# Editing a minibinder for the CBM6 domain of an arabinofuranohydrolase

The target is the CBM6 domain of arabinoxylan arabinofuranohydrolase from Paenibacillus polymyxa.

Target sequence: TKVEAENMKIGGTYAGKISAPFDGVALYANADYVSYSQYFANSTHNISVRGASSNAGTAKVDLVIGGVTVGSFNFTGKTPTVQTLSNITHATGDQEIKLALTSDDGTWDAYVDFIEFS

Starting minibinder: NFYGADAADAAEDLLHRGLRLLEKIVEDGENASERDIEEAIEIAEEMEENEEEILSYLFPNQQIIFYDIVKLAYELQ

A model of the two together, with the target as the first chain:
């Protein structure tokens, strides 16, 4: 299941749609996010996110499912990549999936294209 | 060399640094350090000196961030 960030709910202070390096959403301030709801019959998935940093540094994006941070994605540099978390366990049923910019000091802005569960 | 080959990266770096300081100063409130305040003012001054070029590299939401940084620096002086 693949979900485009530009079709998700956009939240936080400054998050907004972008058209480069892909059609997606940029997360600038701490707690900027995108989110959507998804039903899970199974509790374990591989989870891939395509994204990039706004510059040469590293952007860190937290993955929150059902209010629980289950992992994070690191994007270094402006060239888009797909990063994958393997065998992530999470709650079943209807869950909110959220990709949020970490509040850790020193992380760069993140550009997010899509998320995919497999 | 703000207008050199890396001008877009420099603009985004300056904006990022300014935003992180804005967030920190707002969070710290009465406890905000003079060092952070001075740095925020310096960033805002550089941004104002190069306003047209910096804005030309920014997405609309980044342009909002630009003006919020400048506004904060003005209020801190």
């Amino acid at each position: 299941t693949k979900v485009e960030a530009e079709n998700m709910k956009i939240g936080g202070t400054y998050a907004g749609k972008i058209s480069a390096p892909f059609d997606g959403v940029a997360l600038y301030a701490n707690a900027d996010y995108v989110s959507y709801s998804q039903y899970f019959a199974n509790s374990t998935h591989n989870i891939s996110v395509r994204g990039a940093s706004s510059n040469a540094g590293t952007a860190k994006v937290d993955l929150v499912i059902g209010g629980v941070t289950v992992g994070s994605f690191n994007f270094t540099g402006k060239t888009p990549t797909v990063q994958t978390l393997s065998n992530i366990t999470h709650a079943t049923g209807d869950q909110e999936i959220k990709l949020a910019l970490t509040s850790d000091d020193g992380t760069w802005d993140a550009y997010v294209d899509f998320i995919e569960f497999s | 060399n703000f207008y050199g080959a890396d001008a877009a990266d420099a603009a985004e770096d300056l904006l990022h640094r300014g935003l992180r300081l804005l967030e920190k100063i707002v969070e710290d409130g009465e406890n905000a350090s003079e060092r952070d305040i001075e740095e925020a003012i310096e960033i805002a001054e550089e941004m104002e000196e190069n306003e047209e070029e910096i804005l030309s590299y920014l997405f609309p939401n980044q342009q909002i961030i630009f003006y919020d940084i400048v506004k904060l620096a003005y209020e801190l002086q």

All structures and outcomes here are computed rather than measured, with binding predicted from how a model scores the interface.

## 1. Ala40Leu/Leu72Phe

Ala40Leu/Leu72Phe is predicted to weaken binding, so the starting design remains the baseline. Neither position, in helices 2 and 3 respectively, holds a contact with the target before or after. Elsewhere, binder Asp13 stops resting against target Trp108, and binder Glu23 leaves target Ala29. The bulkier side chains may shift how the helices sit together.

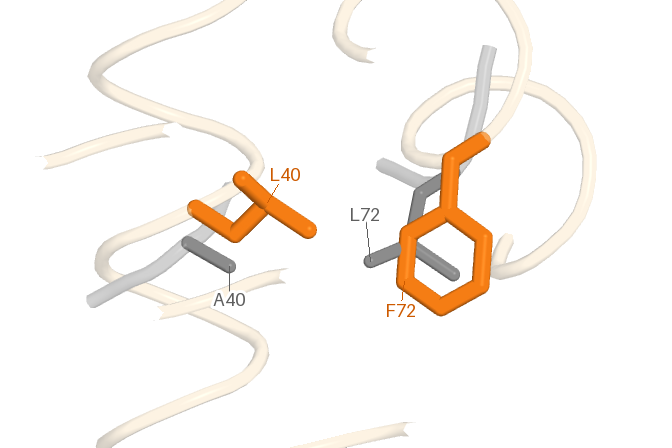
Ala40Leu/Leu72Phe, with old side chains gray and new ones orange; target residues, blue in close-ups, are too distant to appear here. These views use one predicted model apiece and draw its polar contacts as dashes; the text follows the consensus of the predictions, so the two can differ.

## 2. Asp6Asn/Asn61Gln/Val70Ile

Asp6Asn/Asn61Gln/Val70Ile leaves predicted binding about the same and is not kept. In helix 3, Gln61 preserves asparagine's hydrogen bond to the backbone of target Tyr14, and its longer side chain also lies against target Gly16 and Tyr28. The other edits make no lasting contact, and the added packing brings no net gain in this combination.

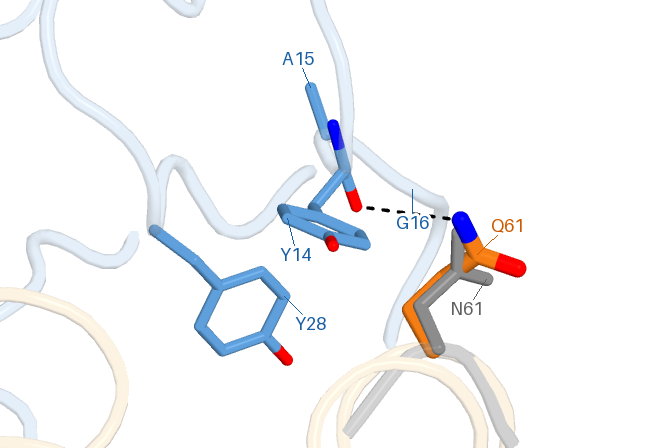
Asn61Gln beside target Tyr14, Gly16 and Tyr28.

## 3. Asn61Glu/Ile64Leu

By the score, Asn61Glu/Ile64Leu is level with the baseline, which stays. Glu61 trades the backbone hydrogen bond for packing against target Tyr14, Gly16 and Tyr28. One helical turn along, Leu64 only grazes the target Tyr14 that Ile64 leaned on. Gains and losses may cancel.

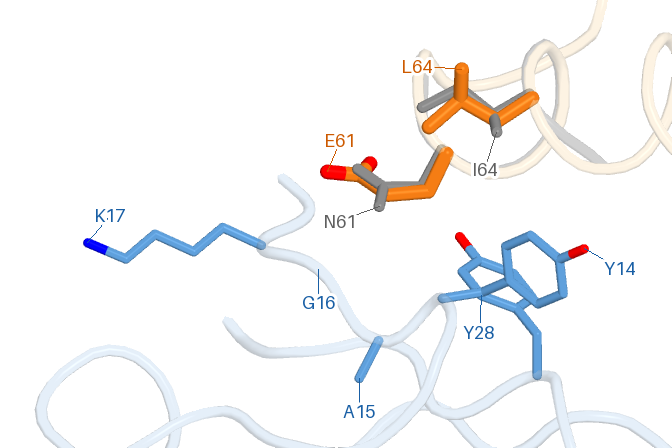
Asn61Glu/Ile64Leu with target Tyr14, Gly16 and Tyr28.

## 4. Glu27Arg/Leu58Phe/Asn61Gln

Glu27Arg/Leu58Phe/Asn61Gln is expected to enhance affinity slightly, and it becomes the baseline. Gln61 retains the bond to target Tyr14's backbone, while Phe58, in a loop, has no stable target partner. Arg27 in helix 1 just reaches target Asp104, where a positive charge plausibly suits better than a negative one. The small gain cannot be assigned to any single edit.

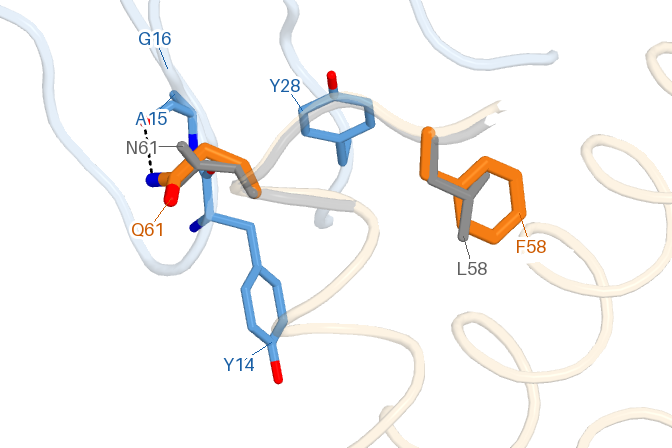
Asn61Gln and Leu58Phe, shown with target Tyr14, Gly16 and Tyr28.

## 5. Asp13Trp/Glu23Val/Phe59Leu

Asp13Trp/Glu23Val/Phe59Leu is predicted to weaken binding greatly. In helix 1, Trp13 sits against target Trp108 as aspartate did, but Val23 cannot replace glutamate's hydrogen bond to the backbone of target Asn30. In the loop, the smaller Leu59 keeps target Ile18 and loses Ala20. Binder Arg20 also gives up its salt bridge to target Asp109 and its bond to the Tyr28 backbone, so the disturbance seems to spread beyond the edited sites.

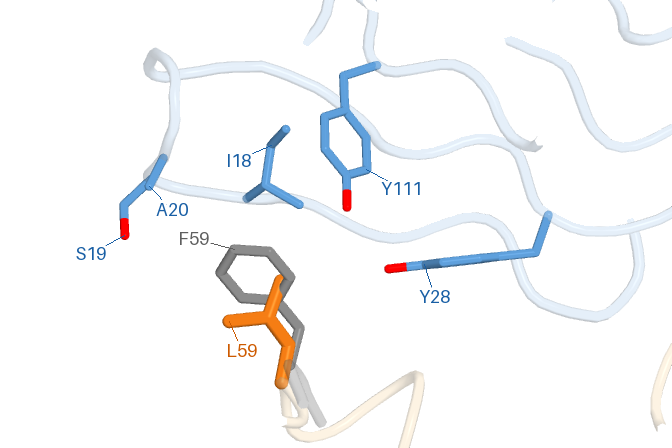
Phe59Leu near target Ile18, Ala20 and Tyr28.

## 6. Glu12Ser/Asp13Arg/Leu22Arg

Expected affinity hardly moves with Glu12Ser/Asp13Arg/Leu22Arg, and these helix 1 edits are set aside. Ser12 removes a negative charge near target Asp109, Arg13 lies against target Asn55 and Trp108, and Arg22 brushes target Tyr14. That looks helpful, but binder Gln61 loses its backbone hydrogen bond, which may offset any benefit.

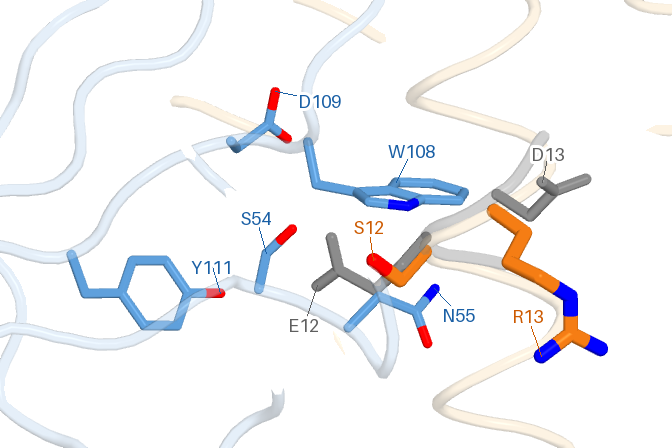
Asp13Arg and Glu12Ser with target Ser54, Asn55, Trp108 and Asp109.

## 7. Glu12Val/His16Met/Gln62Ile

The Glu12Val/His16Met/Gln62Ile mutant is far inferior by the score. The model cannot place it reliably, so its new contacts are unknown. In the baseline, His16 in helix 1 rests on target Trp108 and hydrogen-bonds to target Asp109, while Gln62 in helix 3 meets target Tyr28. Hydrophobic replacements may suit these partly polar sites poorly, though the edits cannot be separated.

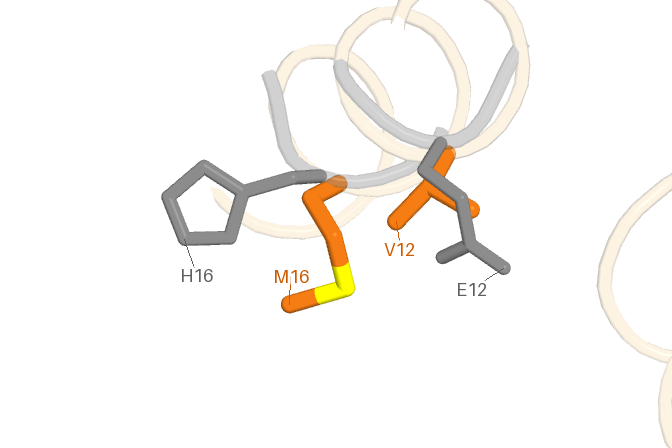
His16Met and Glu12Val, with the old binder overlaid on the new pose and no target residue near enough to draw.

## 8. Asp13Glu/Ile64Lys

Asp13Glu/Ile64Lys is predicted to strengthen binding, and both edits enter the baseline. Their partners are unchanged: Glu13 lies against target Trp108 and Lys64 against target Tyr14. Both side chains have methylene groups that can cover an aromatic ring while the charged tip stays in water.

The main difference appears at binder Gln61. It leaves target Tyr14's backbone and hydrogen-bonds to target Tyr28 and the backbones of Gly16 and Lys17, while binder Phe59 slips off target Ala20. This new network may account for the gain.

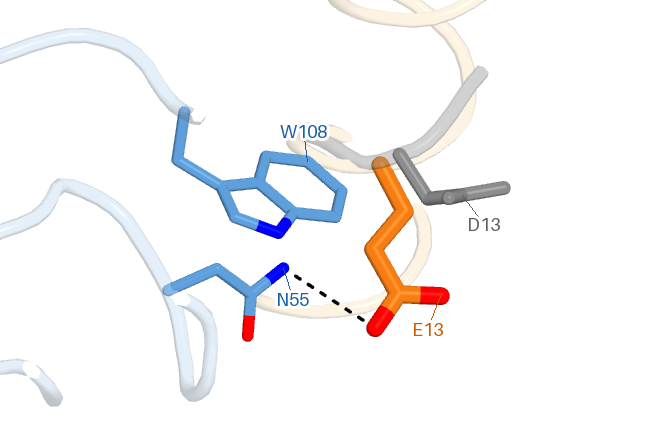
Asp13Glu beside target Asn55 and Trp108.

## 9. Lys24Arg/Glu38Gln/Glu75Gln

Slightly superior by the score, Lys24Arg/Glu38Gln/Glu75Gln is carried forward as the baseline. Lys24 in helix 1 had no persistent partner, whereas Arg24 forms a salt bridge with target Asp105, perhaps helped by its longer reach and broad charged end. Gln38 and Gln75, in helices 2 and 3, stay out of the interface, but removing their negative charges could also help against an acidic site.

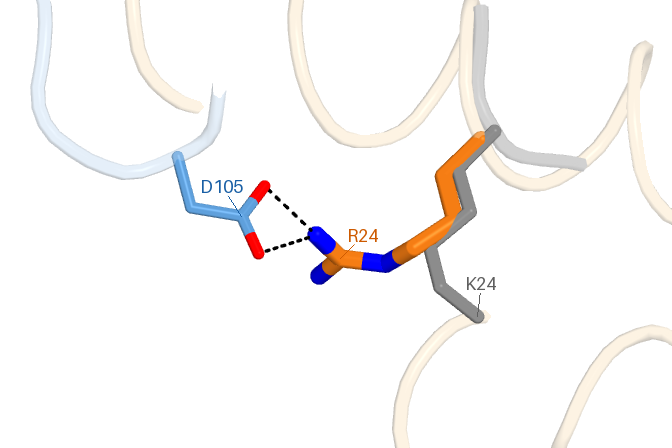
Lys24Arg with target Asp105.

## 10. Tyr3Gly/Gln61Pro/Lys64Arg

Tyr3Gly/Gln61Pro/Lys64Arg is expected to reduce affinity. Pro61 still touches target Tyr28 but has no amide side chain to sustain glutamine's hydrogen bonds, a likely cost. Arg64 stays on target Tyr14 and adds a bond to the Thr13 backbone, while loop position 3 remains unengaged. The links from binder His16 to target Asp109 and from binder Arg24 to target Asp105 also disappear.

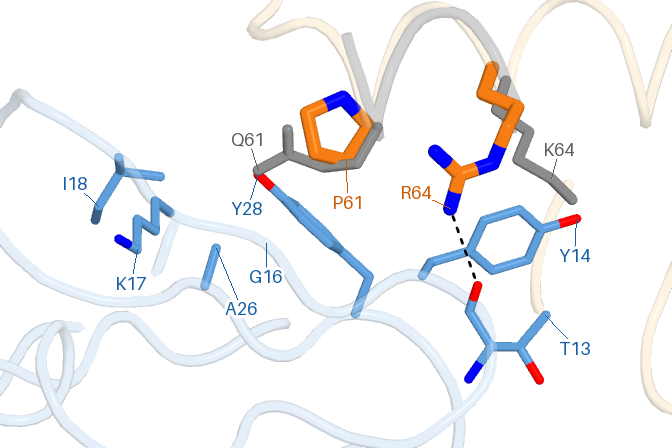
Gln61Pro and Lys64Arg among target Thr13, Tyr14, Gly16, Lys17 and Tyr28.

## 11. Glu13Gln/Arg20Val/Gln61Thr

With Glu13Gln/Arg20Val/Gln61Thr, predicted binding weakens. Gln13 keeps its place on target Trp108. Arg20 in helix 1 had paired with target Asp109 and bonded to the backbones of target Tyr28 and Thr107; the short, nonpolar valine merely skims target Asp105. Thr61 keeps a hydrogen bond to target Tyr28 but misses those to Gly16 and Lys17. Either loss could explain the decline.

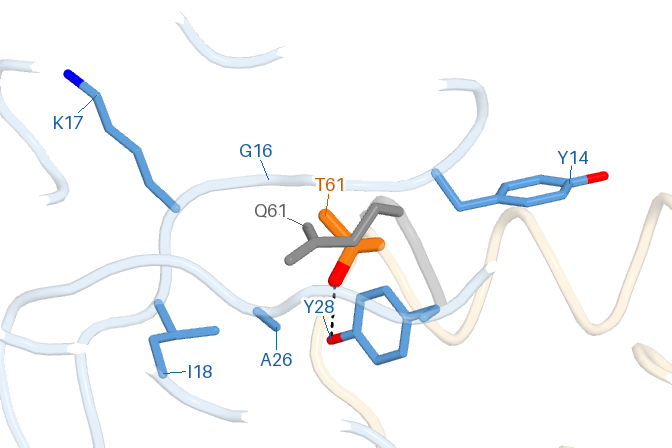
Gln61Thr with target Gly16, Lys17 and Tyr28.

## 12. Ala5Pro/Ala8Glu/Lys64Ile

Ala5Pro/Ala8Glu/Lys64Ile makes little difference to expected affinity, and the baseline holds. Pro5 stays clear of the target, Glu8 grazes target Lys78, and Ile64 covers target Tyr14 as lysine did. This suggests that position 64 does not require a charge. Binder His16 loses its hydrogen bonds and binder Arg24 its salt bridge, so those links are either dispensable or balanced by new ones, such as binder Asp9 with target Asn55.

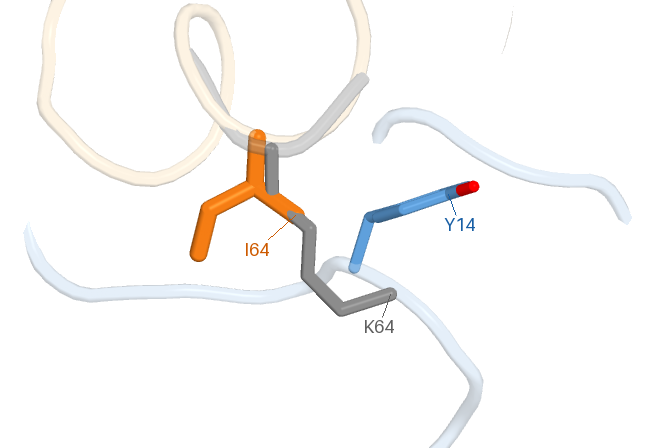
Lys64Ile beside target Tyr14.

## 13. Ala40Leu/Met47Tyr/Phe66Met

Ala40Leu/Met47Tyr/Phe66Met is inferior to the baseline by the score. None of these positions in helices 2 and 3 engages the target before or after. Binder His16 and Arg24 lose polar links, but the previous mutant tolerates the same losses, so the contacts do not explain the result. Both mutants carrying Ala40Leu fall behind, hinting at strain within the binder without isolating that edit.

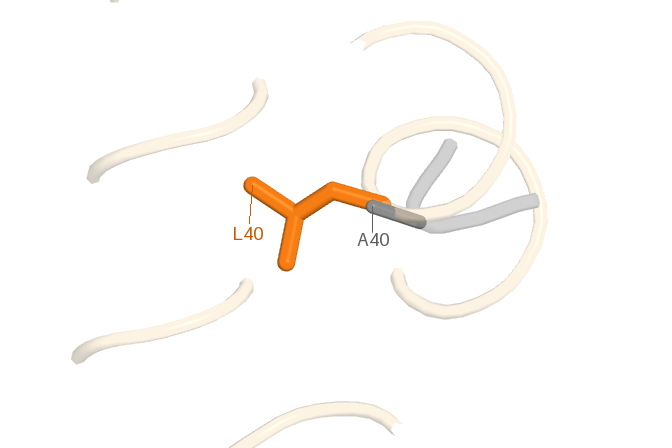
Ala40Leu, with no target residue within drawing distance.

## 14. His16Tyr/Arg20Ser/Lys64Gln

A large drop in affinity is expected for His16Tyr/Arg20Ser/Lys64Gln. Tyr16 preserves histidine's contact with target Trp108 and its bond to the Thr107 backbone, but not its bond to Asp109. Ser20 keeps none of arginine's contacts, and Gln64 scarcely reaches target Tyr14. Target Asp109 thus loses both partners and has binder Glu12's negative charge nearby, probably a poor arrangement. Binder Gln61 loses its backbone bonds too.

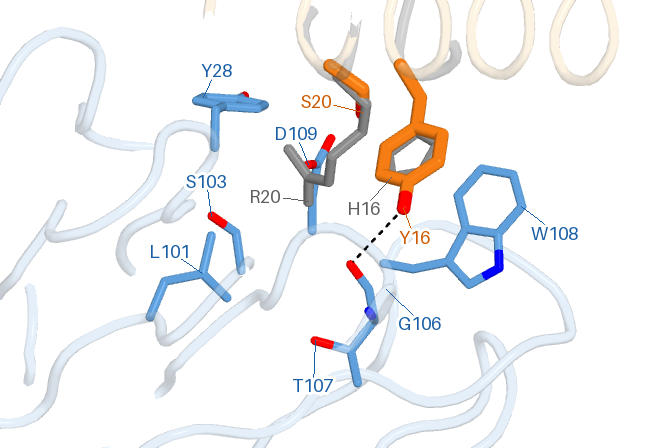
His16Tyr and Arg20Ser with target Tyr28, Thr107, Trp108 and Asp109.

## 15. Arg20His/Gln62Ile/Asp68Ile

Arg20His/Gln62Ile/Asp68Ile is predicted to weaken binding sharply. No trustworthy arrangement of the complex emerges, so only the old contacts offer clues. Histidine is shorter than Arg20 and usually neutral, making it an unlikely substitute opposite target Asp109. In helix 3, the edits replace Gln62, which lay against target Tyr28, and Asp68, which hydrogen-bonded to target Tyr14. Disturbing both binding helices at once may be too much.

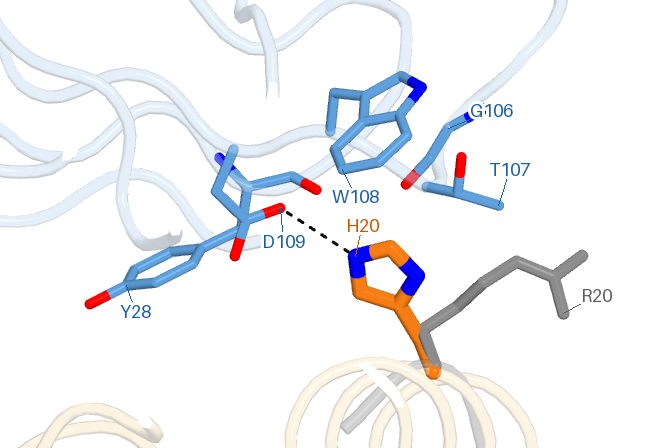
Arg20His with target Tyr28, Thr107 and Asp109, the old binder superimposed on the new pose.

## 16. Arg20Lys/Gln61Pro/Lys64Arg

By the score, Arg20Lys/Gln61Pro/Lys64Arg is inferior. Lys20 keeps the positive charge but only brushes target Tyr28, Asn30 and Thr107, suggesting that the site uses arginine's ability to donate hydrogen bonds in several directions. Pro61 again offers packing without hydrogen bonds. Arg64 again bonds to the backbone of target Thr13, apparently too little to compensate.

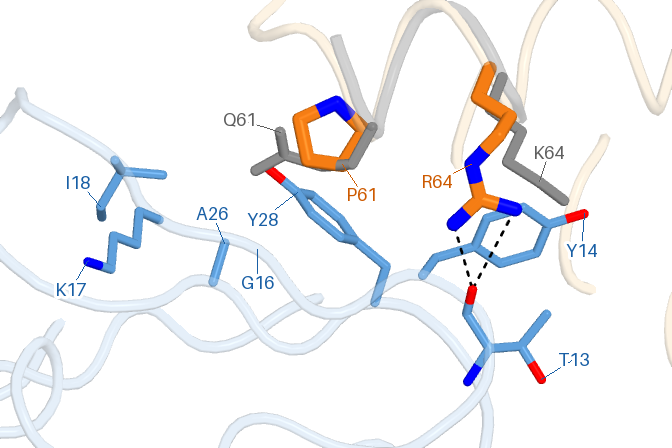
Gln61Pro and Lys64Arg near target Thr13, Tyr14, Gly16 and Tyr28.

## 17. Glu12Gln/Arg20Lys/Gln61Pro

Glu12Gln/Arg20Lys/Gln61Pro is expected to reduce affinity greatly. Lys20 and Pro61 give up the same polar contacts as in the previous mutant, and position 12 remains at the fringe, near target Tyr111. This time there is no Arg64 to bond with target Thr13, and binder Arg24 loses target Asp105. Those differences may contribute to the steeper fall, although binder Arg27 gains a salt bridge with target Asp104.

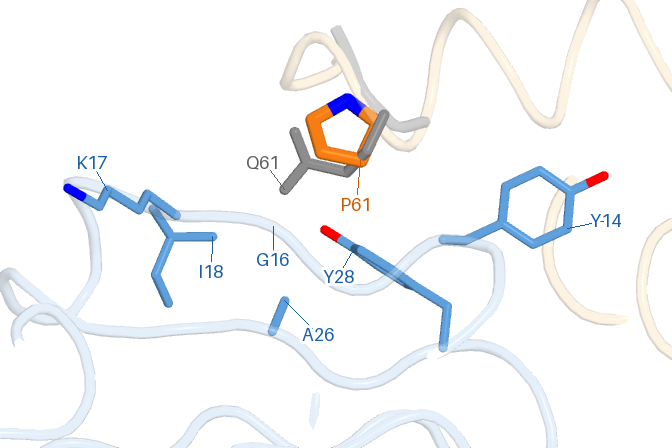
Gln61Pro beside target Gly16, Lys17 and Tyr28.

## 18. Glu13Asp/Gln61Asn/Lys64Leu

Predicted binding is much weaker for Glu13Asp/Gln61Asn/Lys64Leu. The first two edits each shorten a side chain by one methylene while keeping its chemistry. Asp13 now only skims target Trp108, and Asn61 returns to the backbone of target Tyr14, abandoning Gly16, Lys17 and Tyr28. Leu64 still covers target Tyr14. Reach appears to matter in this baseline.

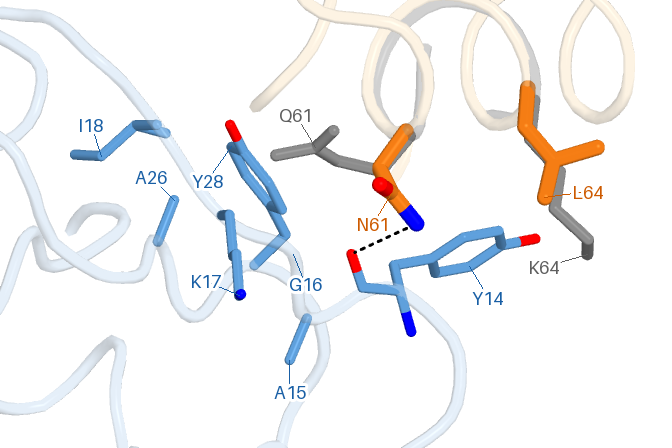
Gln61Asn and Lys64Leu with target Tyr14, Gly16, Lys17 and Tyr28.

## 19. Ile43Val/Gln61Asn/Phe66Lys

Ile43Val/Gln61Asn/Phe66Lys is far inferior by the score, leaving the baseline in place. Asn61 again exchanges glutamine's hydrogen bonds for one to target Tyr14's backbone, though it still meets target Tyr28. The repeat supports a preference for glutamine here. Val43 and Lys66, in helices 2 and 3, have no regular target contact but could add to the loss by loosening the binder's own packing.

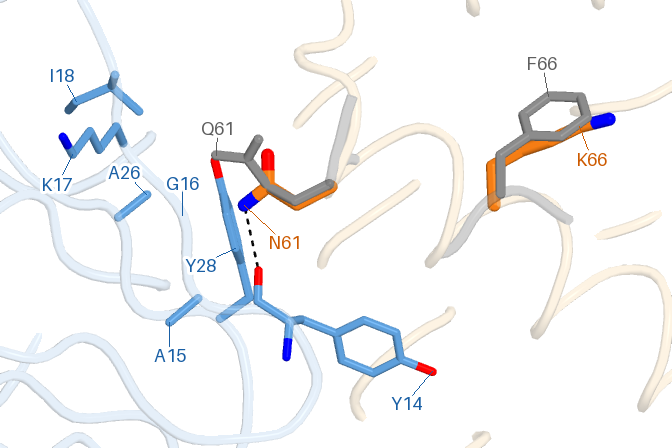
Gln61Asn and Phe66Lys, shown with target Tyr14, Gly16, Lys17 and Tyr28.

## What this target wants from a binder

The best design is mutant 9, which accumulates Glu27Arg/Leu58Phe/Asn61Gln, Asp13Glu/Ile64Lys and Lys24Arg/Glu38Gln/Glu75Gln. It is far superior to the start by the score, and its interface is predicted with moderate confidence.

Final sequence: NFYGADAADAAEELLHRGLRLLERIVRDGENASERDIQEAIEIAEEMEENEEEILSYFFPQQQKIFYDIVKLAYQLQ

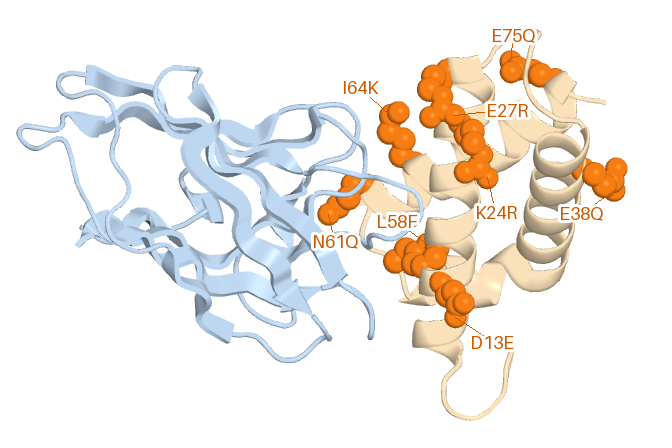
The final complex, with the target pale blue, the binder pale orange and side chains that differ from the start as orange spheres.

Every mutant combines edits, so preferences at single positions are inferences. On helix 1, the predictions favor hydrogen-bond donors and positive charge facing the target's acidic loop. Binder Arg20 ties target Asp109 to the backbones of Tyr28 and Thr107, and every mutant replacing it falls behind, even with lysine. Binder His16 offers a ring to target Trp108 and a hydrogen bond to Asp109, while binder Glu13 has the length to reach Trp108. Binder Arg24 pairs with target Asp105, apparently a smaller benefit. Binder Asp9, Leu19 and Glu23 complete this face, meeting target Lys78, the two tyrosines at 14 and 28, and the Asn30 backbone, respectively.

On helix 3, the predictions favor Gln61, an amide long enough to bond with target Gly16, Lys17 and Tyr28. Binder Gln62, Ile65 and Asp68 surround the target's tyrosine pair, and either lysine or isoleucine at binder position 64 can cover target Tyr14. In the preceding loop, binder Phe59 supplies a hydrophobic surface for target Ile18.

The predictions disfavor combinations that replace binder Arg20 or His16, shorten Gln61, or put hydrophobic side chains in place of Glu23, Gln62 or Asp68. They also suggest care with the binder's nonpolar positions away from the interface, where edits can lower predicted affinity without touching the target.